The target was a bacterial SinR-like protein: MRKAYAINYDLSAPNRDYAGLYEAIKSYPGWWHYLESTWLIAADSTPSQIWEKLKPHIDDNDSLLIIEVRNNVSGWLPKKAWEWIRKNVPD

The starting design was a helical minibinder of 93 residues: DKEQEKLIKEALSKMNEKEKAAFYKAERRLEEFAYSNEAEEFTEEEQKKAKAKIIAKAAKEHGIKDPKIFAKFAKALGLDDPELVKKYAKRLQ

The site ran from a target loop carrying L11, P14 and N15, across a helix bearing A19, Y22, E23 and K26, to a strand and loop spanning W31 to E36. The binder met this surface mainly with helix 2, the start of helix 3 and the short loop between them. All structures and binding outcomes here were predicted by computer, not measured. Each round made one change to the parent sequence, the best design up to that point.

Round 1 tried S36F in the binder's connecting loop, where serine rested against target H33. The variant ranked far lower and could not be placed on the target with confidence. A phenyl ring may have been too bulky for this turn between helices.

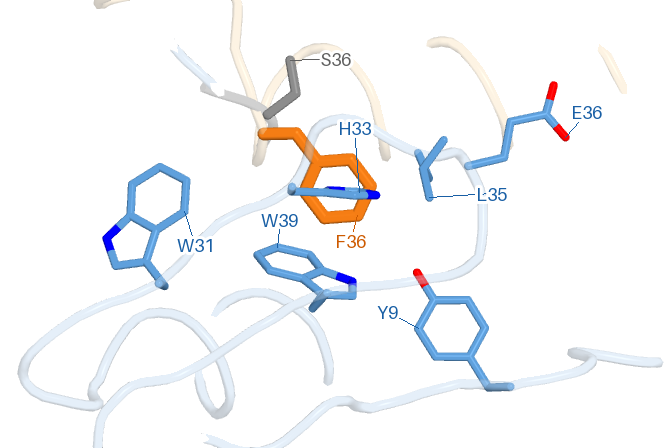
S36F laid onto the parent's pose, with the old side chain in gray, the new one in orange and target Y9, W31, H33 and W39 among the residues in blue. Only one of the repeated predictions is pictured each time, with dashes for its possible hydrogen bonds; a bond that most other predictions lack is treated as absent in the text.

In round 2, R29S replaced a helix 2 arginine that lay against target E36 and formed a salt bridge with it. This design ranked higher and became the parent sequence. Serine hydrogen bonded to E36, while binder K25 took over the salt bridge and binder E32 gained contact with target Y9 and a hydrogen bond to target H33. The smaller side chain probably let its neighbors settle closer while keeping the target's carboxylate paired.

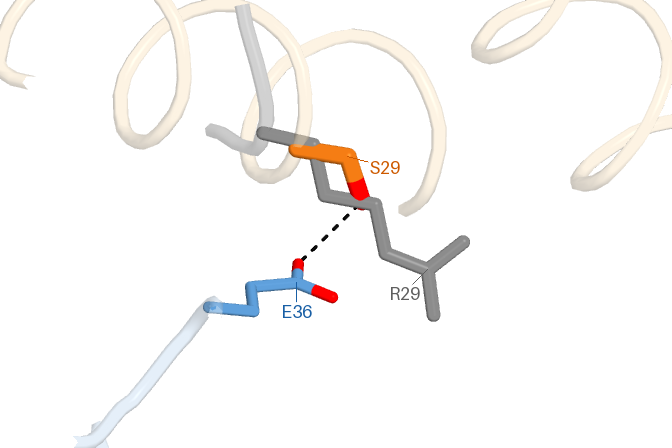
R29S beside target E36.

Round 3 tested R28Y, also in helix 2, where arginine donated hydrogen bonds to the target backbone at L11, A13 and P14. It ranked far below the parent, with no reliable binding arrangement. A guanidinium group can reach several backbone carbonyls at once, and tyrosine presumably could not replace that hold on the loop in this parent.

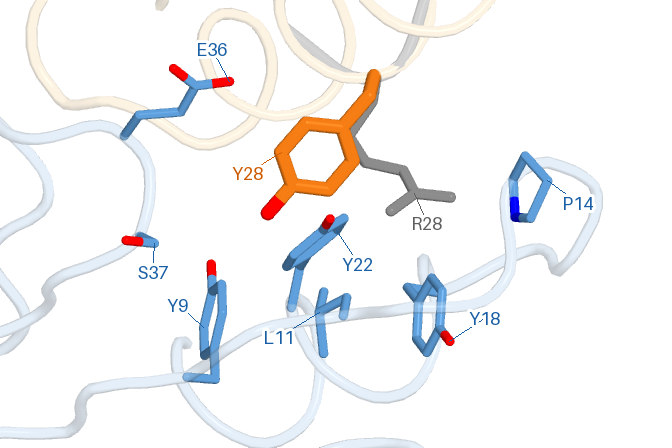
R28Y superimposed on the parent's pose, near target L11, P14, Y18 and E36.

Round 4 moved to helix 3 with E41F. The glutamate lay against target Y34 and hydrogen bonded to it. The result ranked far lower, and its position on the target was uncertain. Phenylalanine has no polar side-chain group, which may have made it a poor match for this edge of the site.

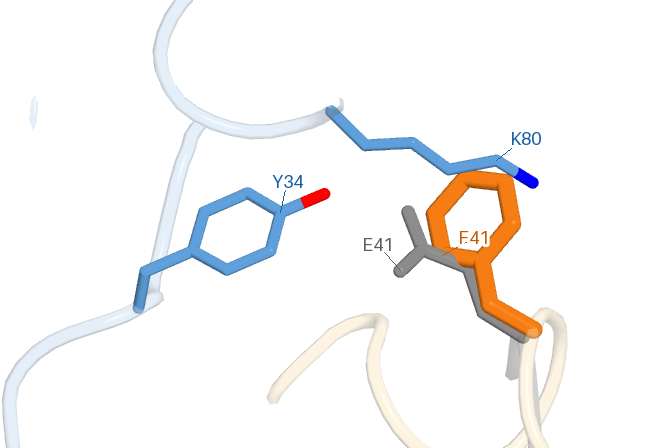
E41F overlaid on the parent's pose, with target Y34 and K80.

The change in round 5 was E27R, at a helix 2 position with no steady target contact. It ranked higher and was carried forward alongside R29S. The arginine formed a hydrogen bond to target N15, although binder E31 lost its contact with target Y22. A long hydrogen bond donor apparently gave the binder another attachment to the target loop.

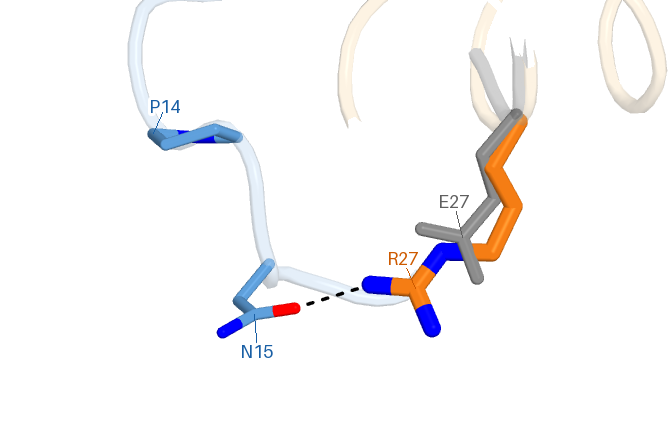
E27R with target P14 and N15.

Round 6 shortened a helix 2 side chain with E32D. The glutamate hydrogen bonded to target Y9, Y22 and H33, and nestled against these residues and target E36. Aspartate ranked lower. It kept the contacts with H33 and E36 but lost both tyrosines, while binder E31 regained Y22. The same charge, held closer to the backbone, seemed less well placed in this pocket.

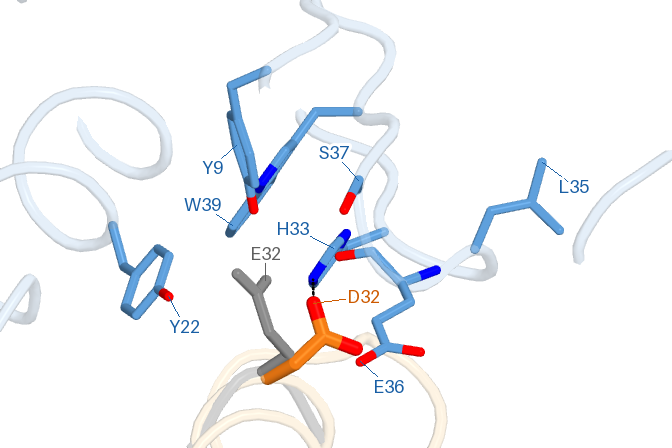
E32D among target Y9, Y22, H33 and E36.

Round 7 applied the same shortening in helix 3, E41D, where glutamate now touched target K80 as well as bonding to target Y34. The ranking was about the same, and the parent was retained. Aspartate gave up Y34 and formed a salt bridge with K80, so one polar interaction plausibly compensated for the other.

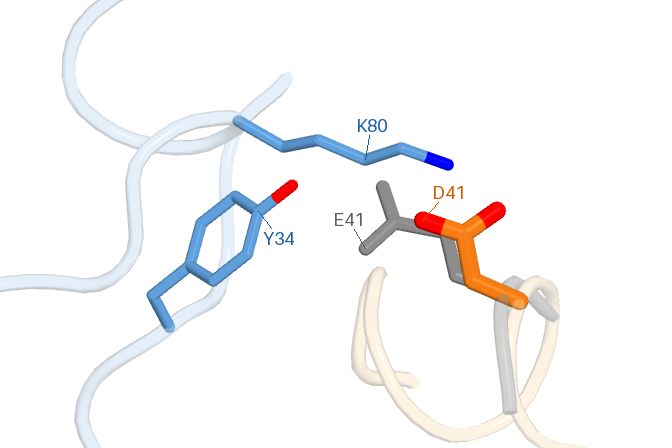
E41D with target Y34 and K80.

In round 8, R28Q replaced an arginine whose hydrogen bonding, in this parent, was to the backbone of target L11. The variant ranked lower. Glutamine only grazed target L11 and Y18, and was probably too short to keep the backbone bond. New contacts from binder E31 to target A19 and Y22 did not make up the difference.

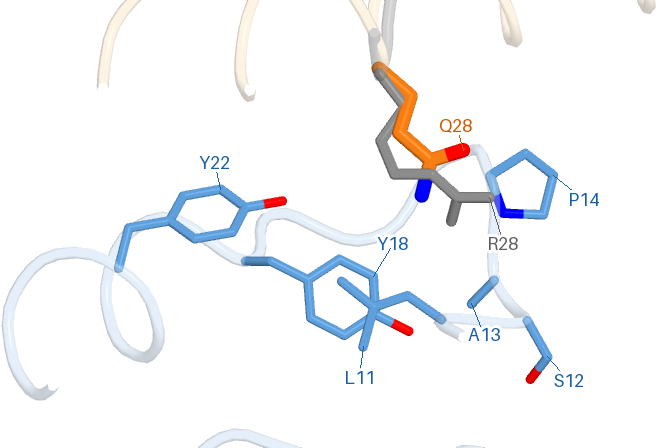
R28Q near target L11, A13, P14 and Y18.

Round 9 examined Y35M at the end of helix 2. Tyrosine sat against target A19, Y22, E23 and W39, and its backbone hydrogen bonded to target H33. Methionine ranked lower, retaining only Y22 and W39. A thin, flexible chain likely covered this patch less well than a broad aromatic ring.

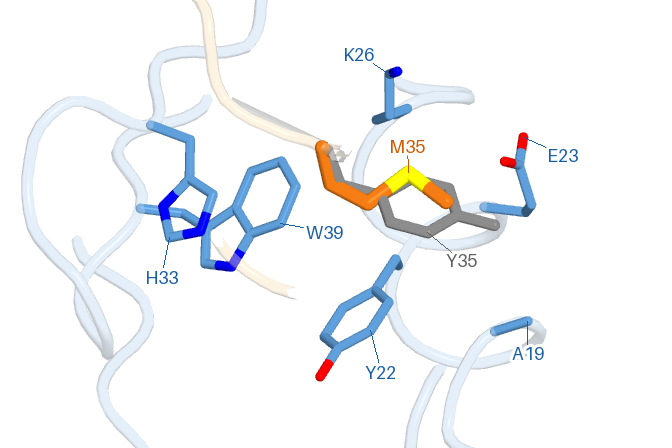
Y35M against target A19, Y22, E23 and W39.

Round 10 tried E32F, exchanging the carboxylate that bonded to target Y9, Y22 and H33 for a ring. This ranked below the parent. Phenylalanine lay along target H33, Y34, L35 and E36, away from Y9 and Y22. Binder E31 picked up Y22, but binder S29 and E41 lost their hydrogen bonds to the target, suggesting that the ring disturbed the surrounding polar contacts.

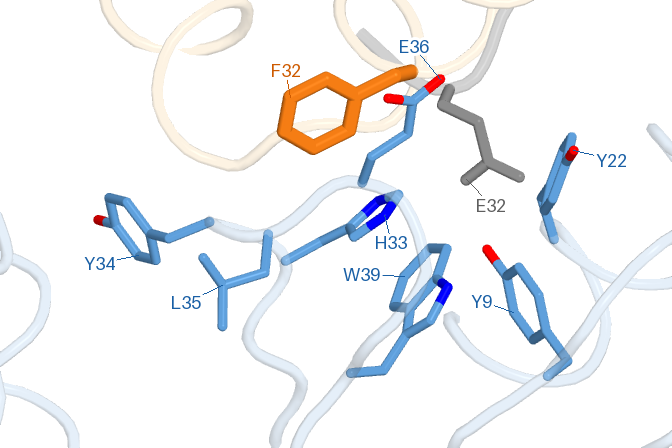
E32F with target Y9, Y22, H33, Y34, L35 and E36.

With S36H, round 11 returned to the loop serine next to target H33. The design ranked far lower, and no dependable complex emerged. Histidine can hydrogen bond, yet it fared like phenylalanine, which pointed to size as the likelier difficulty.

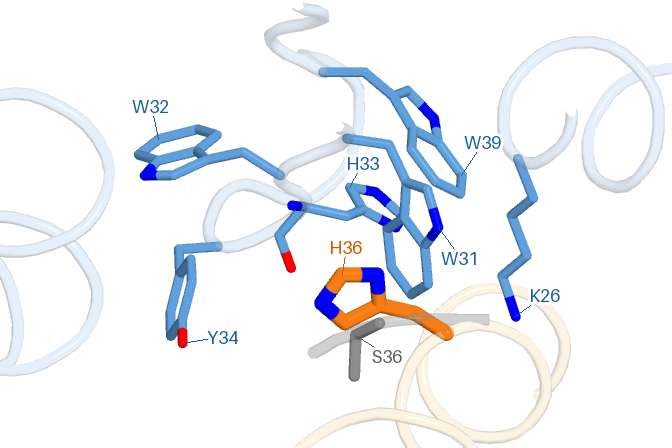
S36H near target K26, W31, H33 and W39.

Round 12 made E32Q, putting an amide in place of the carboxylate held by target Y9, Y22 and H33. It ranked about level with the parent and was not adopted. Glutamine preserved the packing and the hydrogen bond to Y9, though not those to Y22 and H33. Meanwhile, binder R28 switched its backbone partner from target L11 to R16. A negative charge at binder position 32 appeared dispensable.

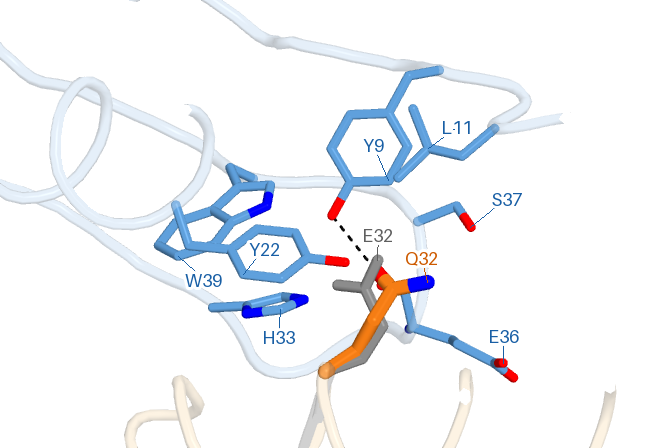
E32Q among target Y9, Y22, H33 and E36.

In round 13, E31D shortened a helix 2 glutamate that sat near the like charge of target D17. The ranking hardly moved, so the parent stood. Aspartate was no longer close to D17 and just brushed target Y22. Any repulsion it relieved was probably minor.

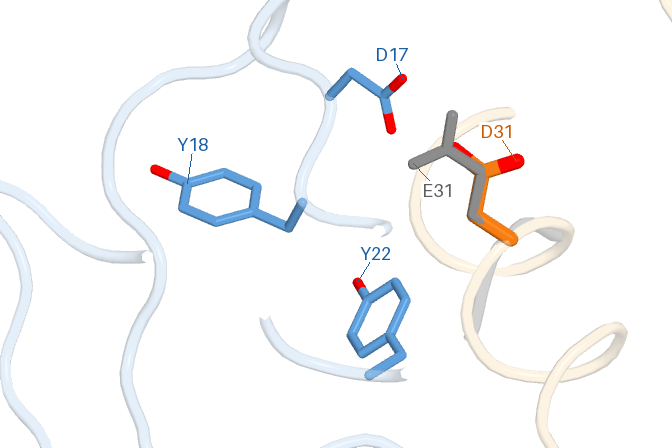
E31D with target D17, Y18 and Y22.

Round 14 tested E32S, removing most of the side chain that reached target Y9, Y22 and H33. Serine ranked about the same as glutamate, which stayed in the parent. It hydrogen bonded to H33 and to the backbone of target E36. That new bond may have offset the loss of the tyrosines, a compensation aspartate had lacked. Length alone therefore did not explain this position.

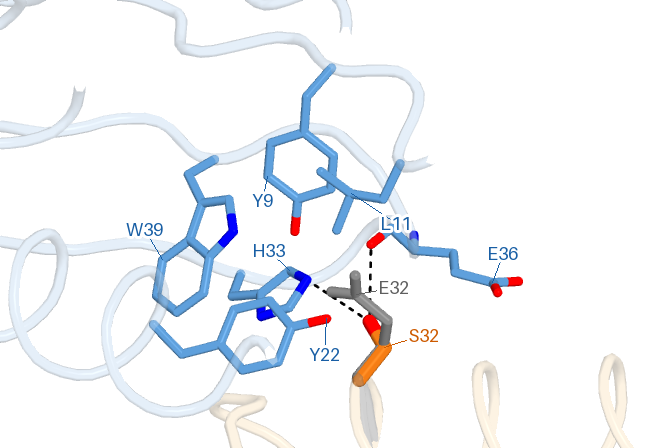
E32S with target Y9, Y22, H33 and E36.

Round 15 made R28Y in the current parent, where the arginine bonded to the backbone of target L11. The variant ranked higher, and the change joined R29S and E27R in the parent sequence. Tyrosine leaned on target E36 and hydrogen bonded to target S37. Binder E32 also gained a bond to the S37 backbone, and binder E31 touched target Y22 again.

The same change had ranked far lower in round 3, and the two parents differed only by E27R. A reasonable inference is that once binder R27 held the target loop, position 28 was free to take on other partners. The value of a substitution depended on its neighbors.

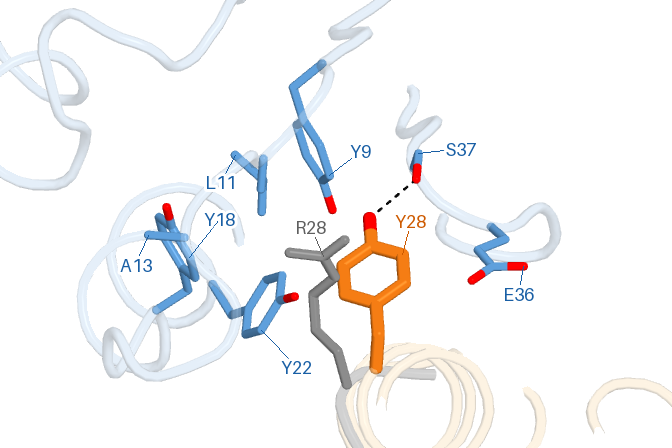
R28Y among target L11, Y18, E36 and S37.

Round 16 tried R27L, where arginine now hydrogen bonded to target N15 and the backbone of P14. Leucine ranked far lower. It made no lasting target contact, and binder Y28 lost its hold on target E36 and S37 as well. This supported the idea that the tyrosine relied on the adjacent arginine.

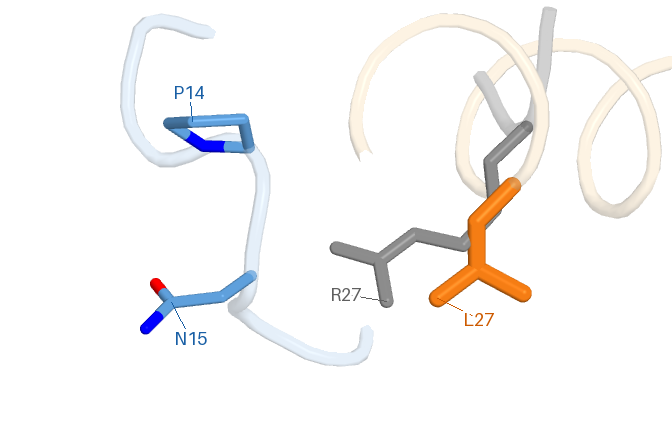
R27L beside target P14 and N15.

In round 17, S36L replaced a serine that by then only skimmed target W31 and H33. The variant fell far lower in the ranking and lacked a trustworthy placement. Such light contacts did not explain the loss, but a branched side chain may have crowded the turn or altered its shape.

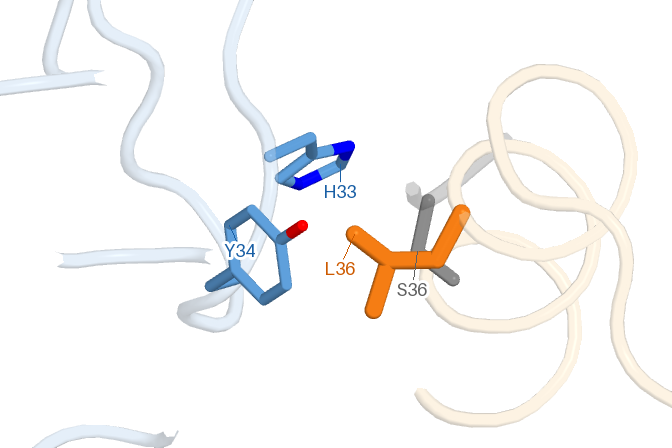
S36L laid over the parent's pose, with target H33 and Y34.

Round 18 introduced E32N at the glutamate bonded to target Y9, Y22, H33 and the S37 backbone. It ranked far lower. Asparagine kept hydrogen bonds to Y9 and H33 but lost Y22 and S37, while binder Y28 gained contact with target L11 and binder Y35 a bond to target E23. Like aspartate, it had neither glutamine's reach nor serine's backbone bond, which may account for the direction of the result, though hardly its size.

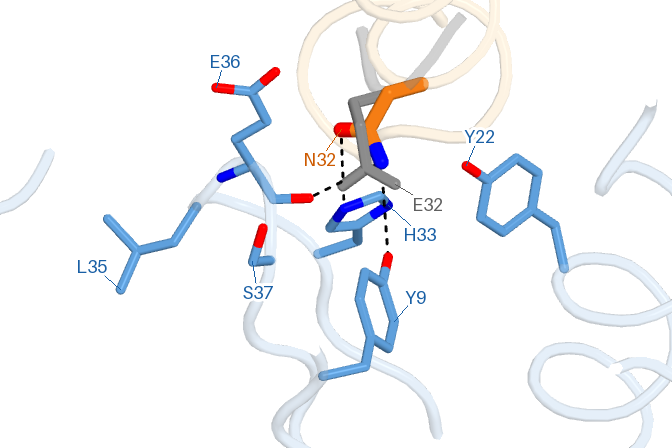
E32N among target Y9, Y22, H33 and S37.

Round 19 made S36D at the loop serine lying lightly against target W31 and H33. This design ranked far lower, and its bound arrangement was unresolved. Aromatic, aliphatic and acidic replacements had all fared alike, and all were larger than serine, suggesting a limit on space or on the geometry of the turn.

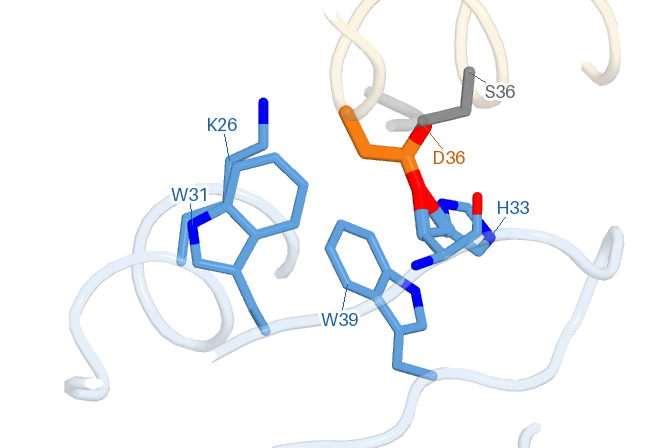
S36D near target K26, W31, H33 and W39.

The best design was the one from round 15, carrying E27R, R28Y and R29S. It ranked far higher than the start and had a confidently predicted interface.

Its sequence was: DKEQEKLIKEALSKMNEKEKAAFYKARYSLEEFAYSNEAEEFTEEEQKKAKAKIIAKAAKEHGIKDPKIFAKFAKALGLDDPELVKKYAKRLQ

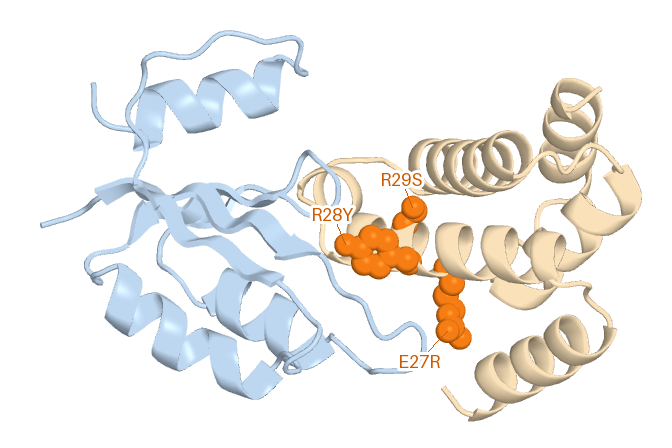
The whole final complex, with the target in pale blue, the binder in pale orange and the side chains changed by E27R, R28Y and R29S as orange spheres.

Against this target, the predictions favored a cooperating set of side chains on binder helix 2. Position 27 called for a long donor such as arginine to reach target P14 and N15. Tyrosine at 28, facing target E36 and S37, was favored only with that arginine present. A small polar serine at 29 shared target E36 with binder K25, and tyrosine at 35 covered the patch around target Y22 and W39 better than methionine. Position 32 suited glutamate, with glutamine and serine ranking comparably before Y28 was introduced. Either acidic residue served at 31, and also at 41 in helix 3. Binder N37 bonded to the backbone of target H33 and binder E40 paired with target K26, but neither was varied, so their importance was untested.

The predictions disfavored leucine at binder position 27, glutamine at 28, aspartate, asparagine or phenylalanine at 32, and phenylalanine at 41. Most consistently, they favored keeping the small serine at 36, even though it made little contact with the target.